Interviewer: What chemical problem does this site on the LTD domain-containing protein pose for a nanobody?

Designer: It combines glycine-rich loops, which offer mostly backbone, with histidines, a lysine and aromatic rings on neighbouring strands. A binder has to cover this mixed surface while satisfying its polar groups. All the structures and outcomes here are computed predictions, untested by experiment.

Interviewer: The target sequence is: MRIEIRSVHHRGKHGKEYVSLKANADCDAGAYILADSTCRSDGEITGSLRRTFWLPSKRIAKGDYIHVYTSGGANTSFTNRSRTSTHIVYWGLPDAIWKDDSSCAVLFDIGAWQYCPVQMPSLGAPLLT

The starting nanobody is: QVQLVESGGGLVQAGGSLRLSCAASGITVRLNVMAWYRQDPGKQRALVARIFGDGSIKYDDSVKGRFTISRDNAKNTVHLQMNSLKPEDTAVYYCNAWSPQTDRDYWGQGTQVTVSS

Backbone model:
Amino acid sequence: MRIEIRSVHHRGKHGKEYVSLKANADCDAGAYILADSTCRSDGEITGSLRRTFWLPSKRIAKGDYIHVYTSGGANTSFTNRSRTSTHIVYWGLPDAIWKDDSSCAVLFDIGAWQYCPVQMPSLGAPLLT
Amino acid sequence: QVQLVESGGGLVQAGGSLRLSCAASGITVRLNVMAWYRQDPGKQRALVARIFGDGSIKYDDSVKGRFTISRDNAKNTVHLQMNSLKPEDTAVYYCNAWSPQTDRDYWGQGTQVTVSS
Repeated sequence: MRIEIRSVHHRGKHGKEYVSLKANADCDAGAYILADSTCRSDGEITGSLRRTFWLPSKRIAKGDYIHVYTSGGANTSFTNRSRTSTHIVYWGLPDAIWKDDSSCAVLFDIGAWQYCPVQMPSLGAPLLT
Repeated sequence: QVQLVESGGGLVQAGGSLRLSCAASGITVRLNVMAWYRQDPGKQRALVARIFGDGSIKYDDSVKGRFTISRDNAKNTVHLQMNSLKPEDTAVYYCNAWSPQTDRDYWGQGTQVTVSS
């Protein structure tokens, strides 16, 4: 993984809570999914993913931070005290989610994905050319 | 430096209206979480209304349907329209900004709202 979870800040406070991620190598943030789940006291993840956030595709340099707010807002970035970038991204959830002491942030490095549109185009629909 | 300046407070009769304004400098209201809080004597500040960067809004239950928070991104201001005022709305009202960039709250000096019966 080229991005690691650092910490969860201001948990349970809607509009303020965020997950701090750090890049240890150059990468694309869009290669990652952040999820909320439950940890047991031994560190085992229950395997249940309640909510998922596919990070937006963005070039991230080694030493950069990504702060993922659970609330809504306009994505932005700024130069931090370490002279790298902090990228601010918004999950857009209607309420805070890091409320329970057993809550865990889980980060997935995506190797590949596929998609299929659920709506097929109509046969014989003309293209305007 | 971040500065928040409230205006529009005063004395009003019950059932009346006031419009509070908050002029922000040193931050951009569209990029921050903006809020109005109230403080009663001897109590902690309590949330009245909050507006997020995406335009979503939360109200305290006691003011829903009577108060409206809004912002003007071009003028970098936030407003609280206070309608159907009650004597229990009497308090000092504070503009607040939460900055993701600095990880800090910023506060105005407050404006007094007094509702007479």

Numbering runs sequentially along each chain, with no antibody scheme. What does the CDR2 mutant Phe52→Met/Asp54→Gly do?

Designer: It gives a large predicted loss. Originally, Phe52 rests against target His14, Gly15 and Ser71, and Asp54 against target Gly72 and Gly73. The mutant has no reliable pose, and neither edit can be blamed alone. The starting design remains the template, our best so far.

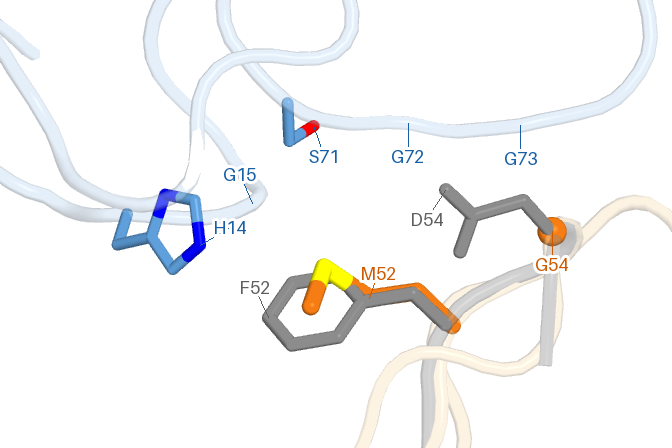
Phe52→Met/Asp54→Gly overlaid on the template's pose, with old side chains gray, new ones orange, and target His14, Gly15 and Ser71 to Gly73 blue. Dashes in these pictures mark polar contacts in a single prediction; the text goes by what most predictions agree on, which may be fewer bonds.

Interviewer: And Trp98→Tyr, in CDR3?

Designer: A predicted gain, making this the template. Tryptophan lay against target His10 and Lys16. Tyrosine keeps the lysine contact, meets target Tyr69 and hydrogen-bonds to it, which plausibly explains the improvement.

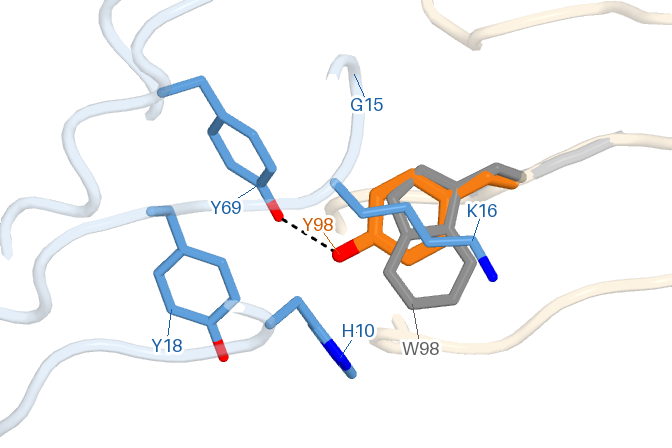
Trp98→Tyr beside target His10, Lys16 and Tyr69.

Interviewer: What about Tyr98→Trp/Pro100→Gly?

Designer: The predicted loss is large, with no dependable placement. The edits remove the hydroxyl near target Tyr69 and a proline touching target Tyr69 and Ile88. Glycine may also loosen CDR3, but these effects cannot be separated.

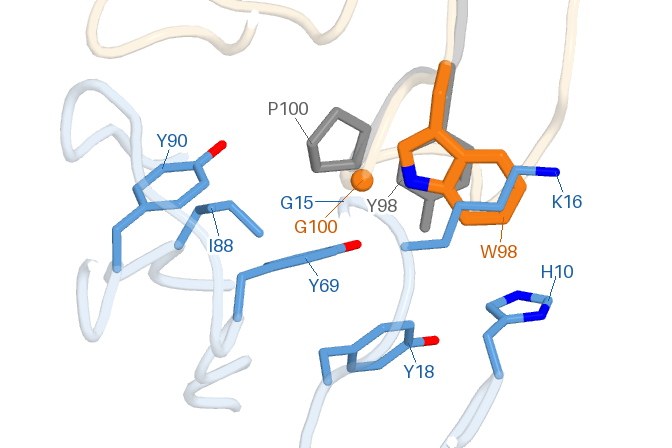
Tyr98→Trp/Pro100→Gly on the template's pose, near target Lys16, Tyr69 and Ile88.

Interviewer: How does Asp103→Ala fare, further along CDR3?

Designer: It brings a large predicted loss. Aspartate touches and hydrogen-bonds to target His10 and Tyr18. Alanine's methyl can make neither bond, which may be why no convincing complex emerges.

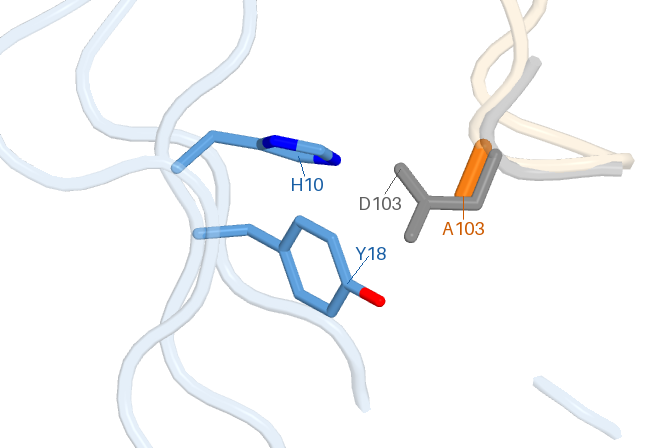
Asp103→Ala beside target His10 and Tyr18.

Interviewer: And Gln101→Trp, in the same loop?

Designer: Another large predicted loss. Glutamine lies against target Phe78, whereas the mutant cannot be placed reliably. Pairing two rings sounds attractive, but the rigid indole may not fit.

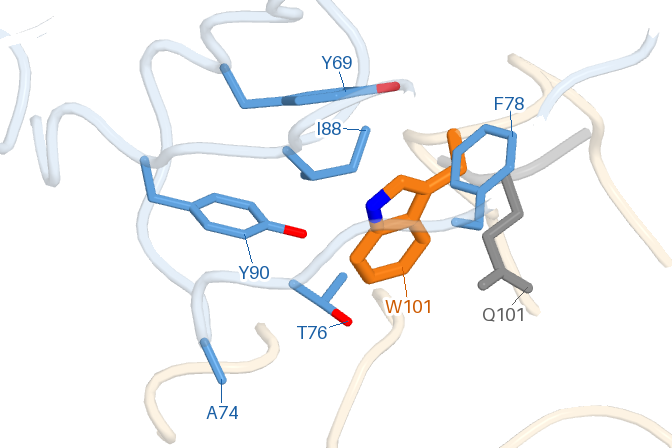
Gln101→Trp on the template's pose, near target Tyr69, Phe78 and Ile88.

Interviewer: What happens with Phe52→Tyr/Gly53→Val in CDR2?

Designer: This is a predicted gain, and both edits enter the template. Tyr52 keeps target His14 and Gly15 but leaves Ser71. Gly53 only grazed target Gly72 to Ala74, while valine settles against Gly73. Binder Asp54 also trades its contact with target Gly73 for a backbone-to-backbone hydrogen bond with Gly72. The loops may fit more closely, though neither edit earns the credit alone.

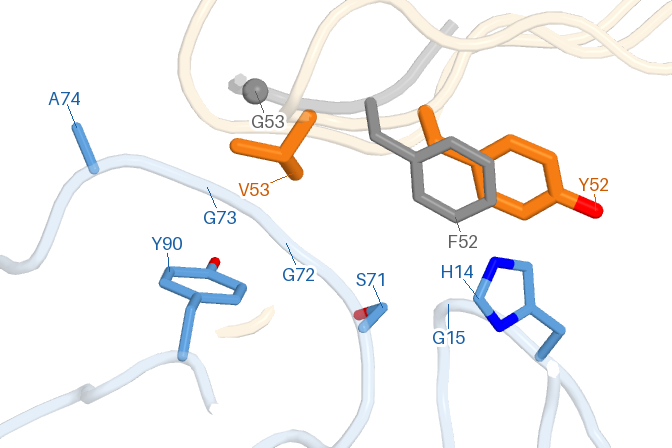
Phe52→Tyr/Gly53→Val beside target His14, Gly15, Gly72 and Gly73.

Interviewer: And Thr28→Ser, in CDR1?

Designer: A large predicted loss. Neither residue touches the target consistently, yet the pose shifts. The contacts do not explain this.

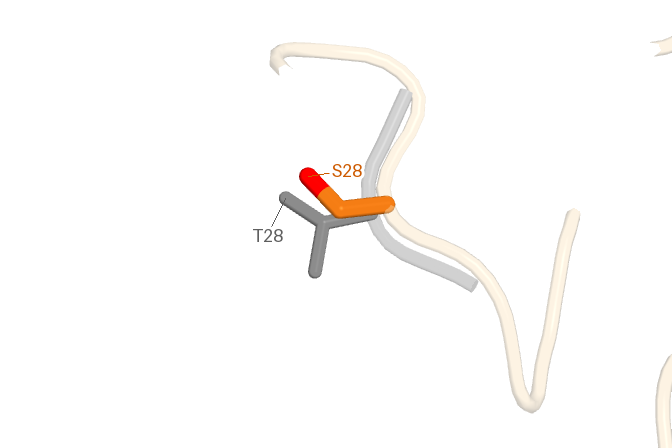
Thr28→Ser, with the template overlaid on the mutant's pose and no target residue nearby.

Interviewer: What does Asp54→Ser do?

Designer: It causes a large predicted loss and leaves the pose uncertain. Aspartate sits against target Gly72 and bonds to it through the backbone. Serine has the same backbone atoms, so aspartate's side chain may help shape the turn.

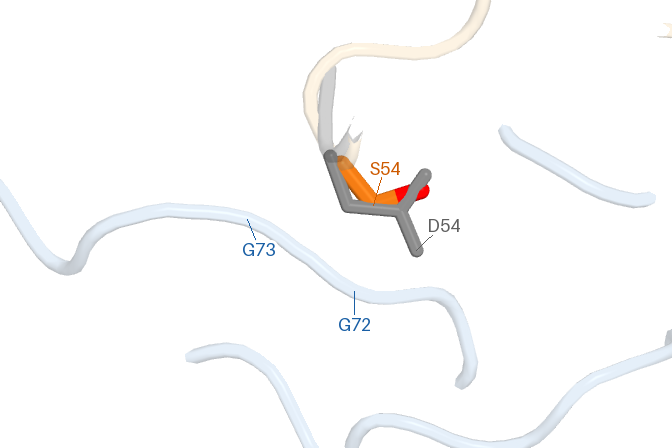
Asp54→Ser on the template's pose, near target Gly72 and Gly73.

Interviewer: And next door, Val53→Trp?

Designer: The result is a large predicted loss. Valine fits against target Gly73, but tryptophan yields no trustworthy pose, perhaps being too bulky so near the target backbone.

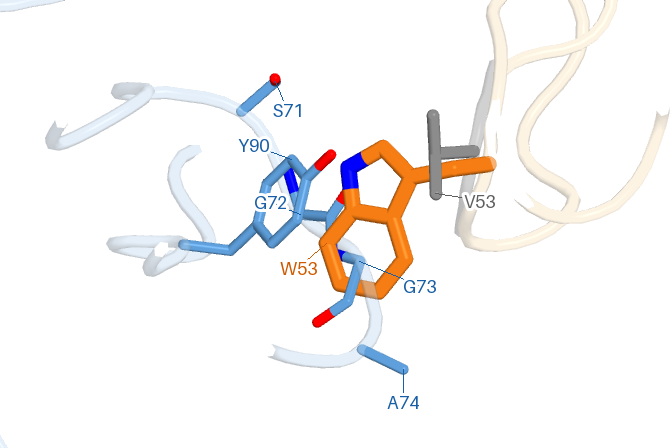
Val53→Trp on the template's pose, near target Gly73, Ala74 and Tyr90.

Interviewer: How about Tyr98→Ser?

Designer: A large predicted loss, without a settled pose. Serine keeps a hydroxyl but probably cannot reach target Tyr69, and it lacks the ring that covered both that residue and target Lys16.

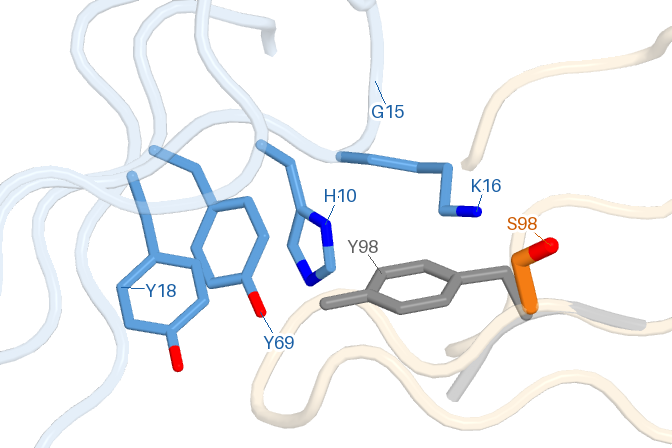
Tyr98→Ser on the template's pose, near target Lys16 and Tyr69.

Interviewer: What comes of Tyr52→Arg?

Designer: Again the predicted loss is large, and placement is unreliable. Tyrosine's ring lies on target His14 and Gly15, a surface that may poorly suit a flexible, positively charged chain.

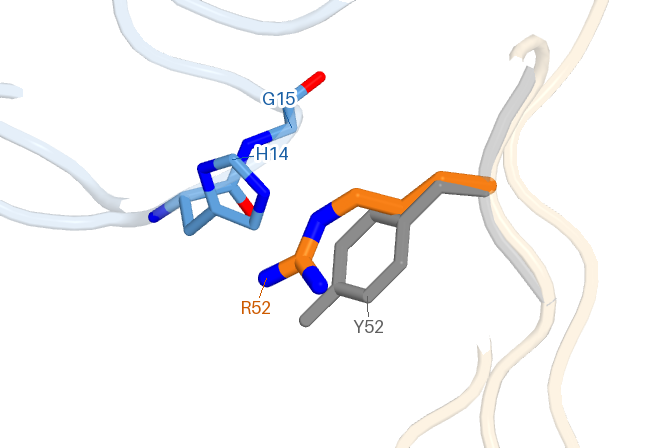
Tyr52→Arg on the template's pose, near target His14 and Gly15.

Interviewer: And Gln101→Arg?

Designer: The prediction is essentially unchanged, so the template keeps glutamine. Arginine also rests on target Phe78, although binder Asp103 loses its packing against target His10. Either flexible chain seems able to lie along the phenyl ring.

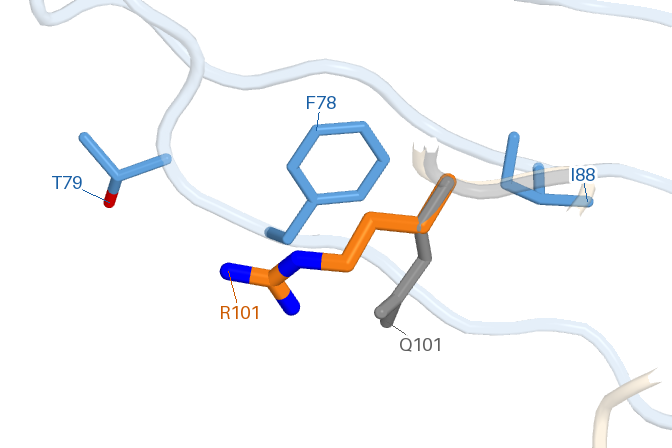
Gln101→Arg beside target Phe78, Thr79 and Ile88.

Interviewer: What about Tyr98→Trp by itself?

Designer: It produces a large predicted loss. Tryptophan still touches target Lys16 and Tyr69, but the hydrogen bond disappears, as does binder Val33's contact with target Gly15. An aromatic ring alone apparently falls short. The earlier loss with Pro100→Gly therefore need not have come from removing proline.

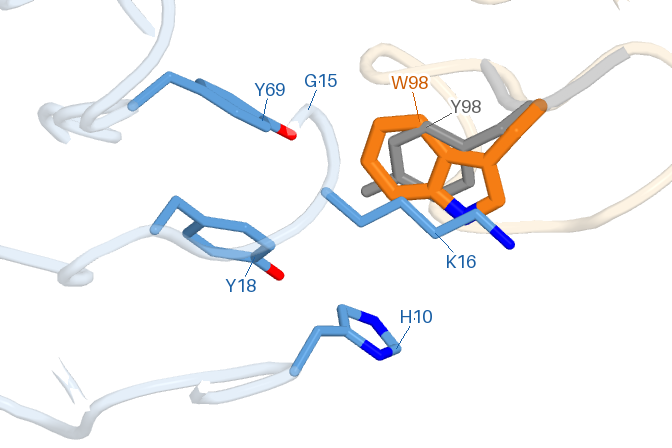
Tyr98→Trp beside target Gly15, Lys16 and Tyr69.

Interviewer: And Asn32→Ser, in CDR1?

Designer: A predicted gain, so serine joins the template. Neither side chain makes lasting contact with the target, leaving the gain unexplained. An effect on loop shape is possible.

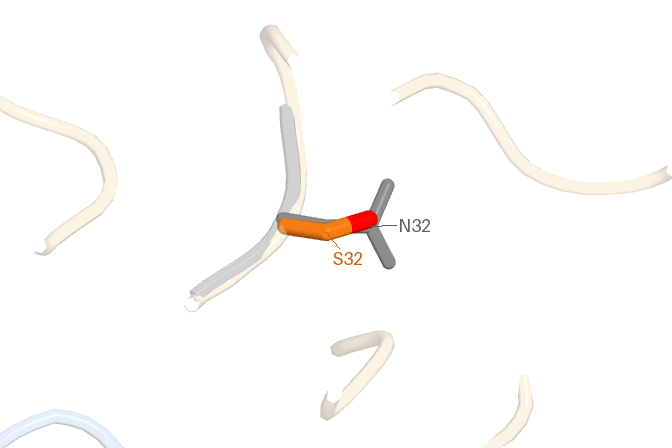
Asn32→Ser, with no target residue close enough to show.

Interviewer: How does Tyr98→Asp/Gln101→Phe fare?

Designer: It suffers a large predicted loss, with no credible pose. Aspartate removes the ring against target Lys16 and Tyr69, while phenylalanine replaces the flexible chain on target Phe78. Either could be responsible, and any attraction to the lysine seems insufficient.

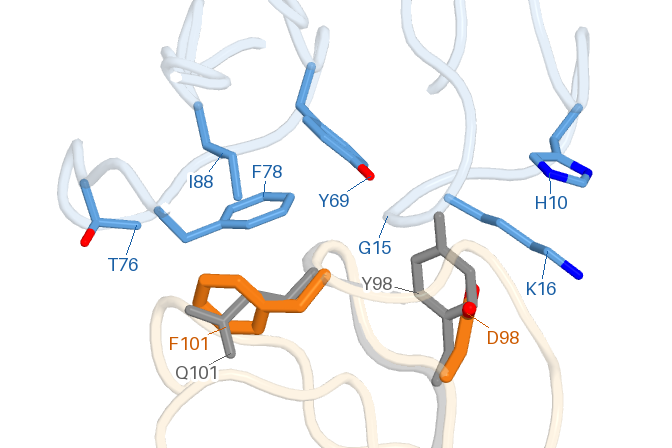
Tyr98→Asp/Gln101→Phe beside target Lys16, Tyr69 and Phe78.

Interviewer: What about Tyr52→Asn?

Designer: That is a large predicted loss. Asparagine gains a hydrogen bond to target His14 but gives up the ring's packing there and on target Gly15. One polar bond apparently cannot replace that broad contact.

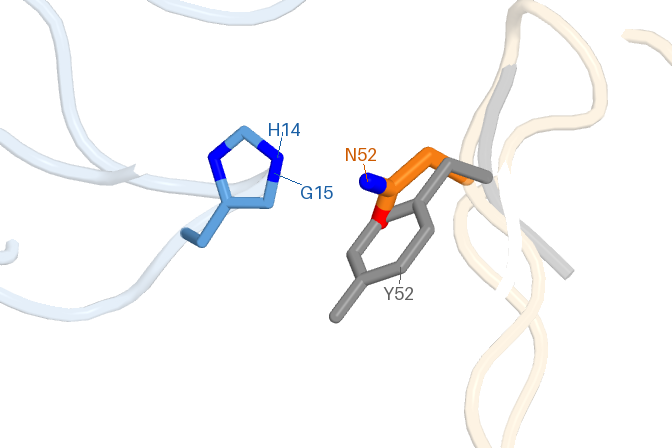
Tyr52→Asn beside target His14 and Gly15.

Interviewer: And Asp103→Val?

Designer: A predicted loss. Valine still touches target Tyr18 but cannot hydrogen-bond to it or to target His10. Binder Tyr98 picks up contact with that histidine, while binder Asp54 loses its backbone bond to target Gly72. The retained packing may explain why valine costs less than alanine did.

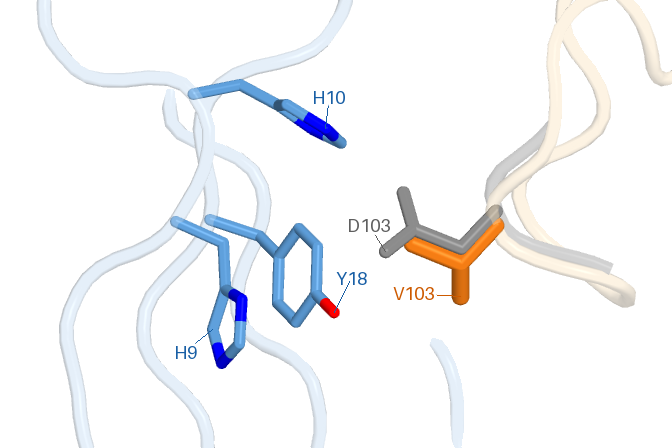
Asp103→Val beside target His9, His10 and Tyr18.

Interviewer: What does Tyr52→Thr do?

Designer: It gives a predicted loss. Threonine only brushes target His14 and Gly15, probably being too short to cover them as tyrosine did. Binder Tyr98 gains contact with target His10, which may soften the cost.

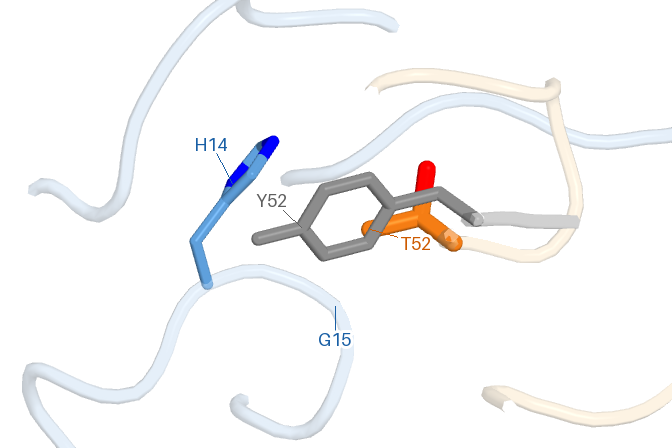
Tyr52→Thr beside target His14 and Gly15.

Interviewer: Which design is best overall?

Designer: The template carrying Asn32→Ser/Phe52→Tyr/Gly53→Val/Trp98→Tyr, a large predicted gain over the start, with a confidently modelled interface. Its sequence is: QVQLVESGGGLVQAGGSLRLSCAASGITVRLSVMAWYRQDPGKQRALVARIYVDGSIKYDDSVKGRFTISRDNAKNTVHLQMNSLKPEDTAVYYCNAYSPQTDRDYWGQGTQVTVSS

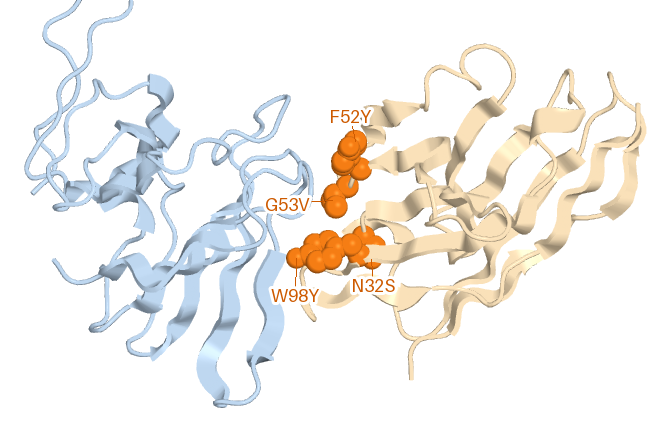
The final complex, with the target pale blue, the binder pale orange and the changed side chains as orange spheres.

Interviewer: So what does this target want from a binder?

Designer: In CDR3, the predictions favor packing combined with hydrogen bonds: Tyr98 against target Lys16 and bonded to target Tyr69, and Asp103 bonded to target His10 and Tyr18. Position 101 suits a flexible glutamine or arginine along target Phe78. Pro100 touches target Tyr69 and Asp105 forms a salt bridge with target Lys16, though no mutant isolates either.

In CDR2, they favor an aromatic ring at 52 over target His14 and Gly15, a compact valine at 53 against target Gly73, and aspartate at 54, its backbone bonded to target Gly72. In CDR1, Val33 touches target Gly15, while Thr28 and Ser32 are preferred for reasons the contacts leave open.

They argue against tryptophan at 53, 98 or 101, against removing the rings at 52 or 98, and against nonpolar replacements for Asp103.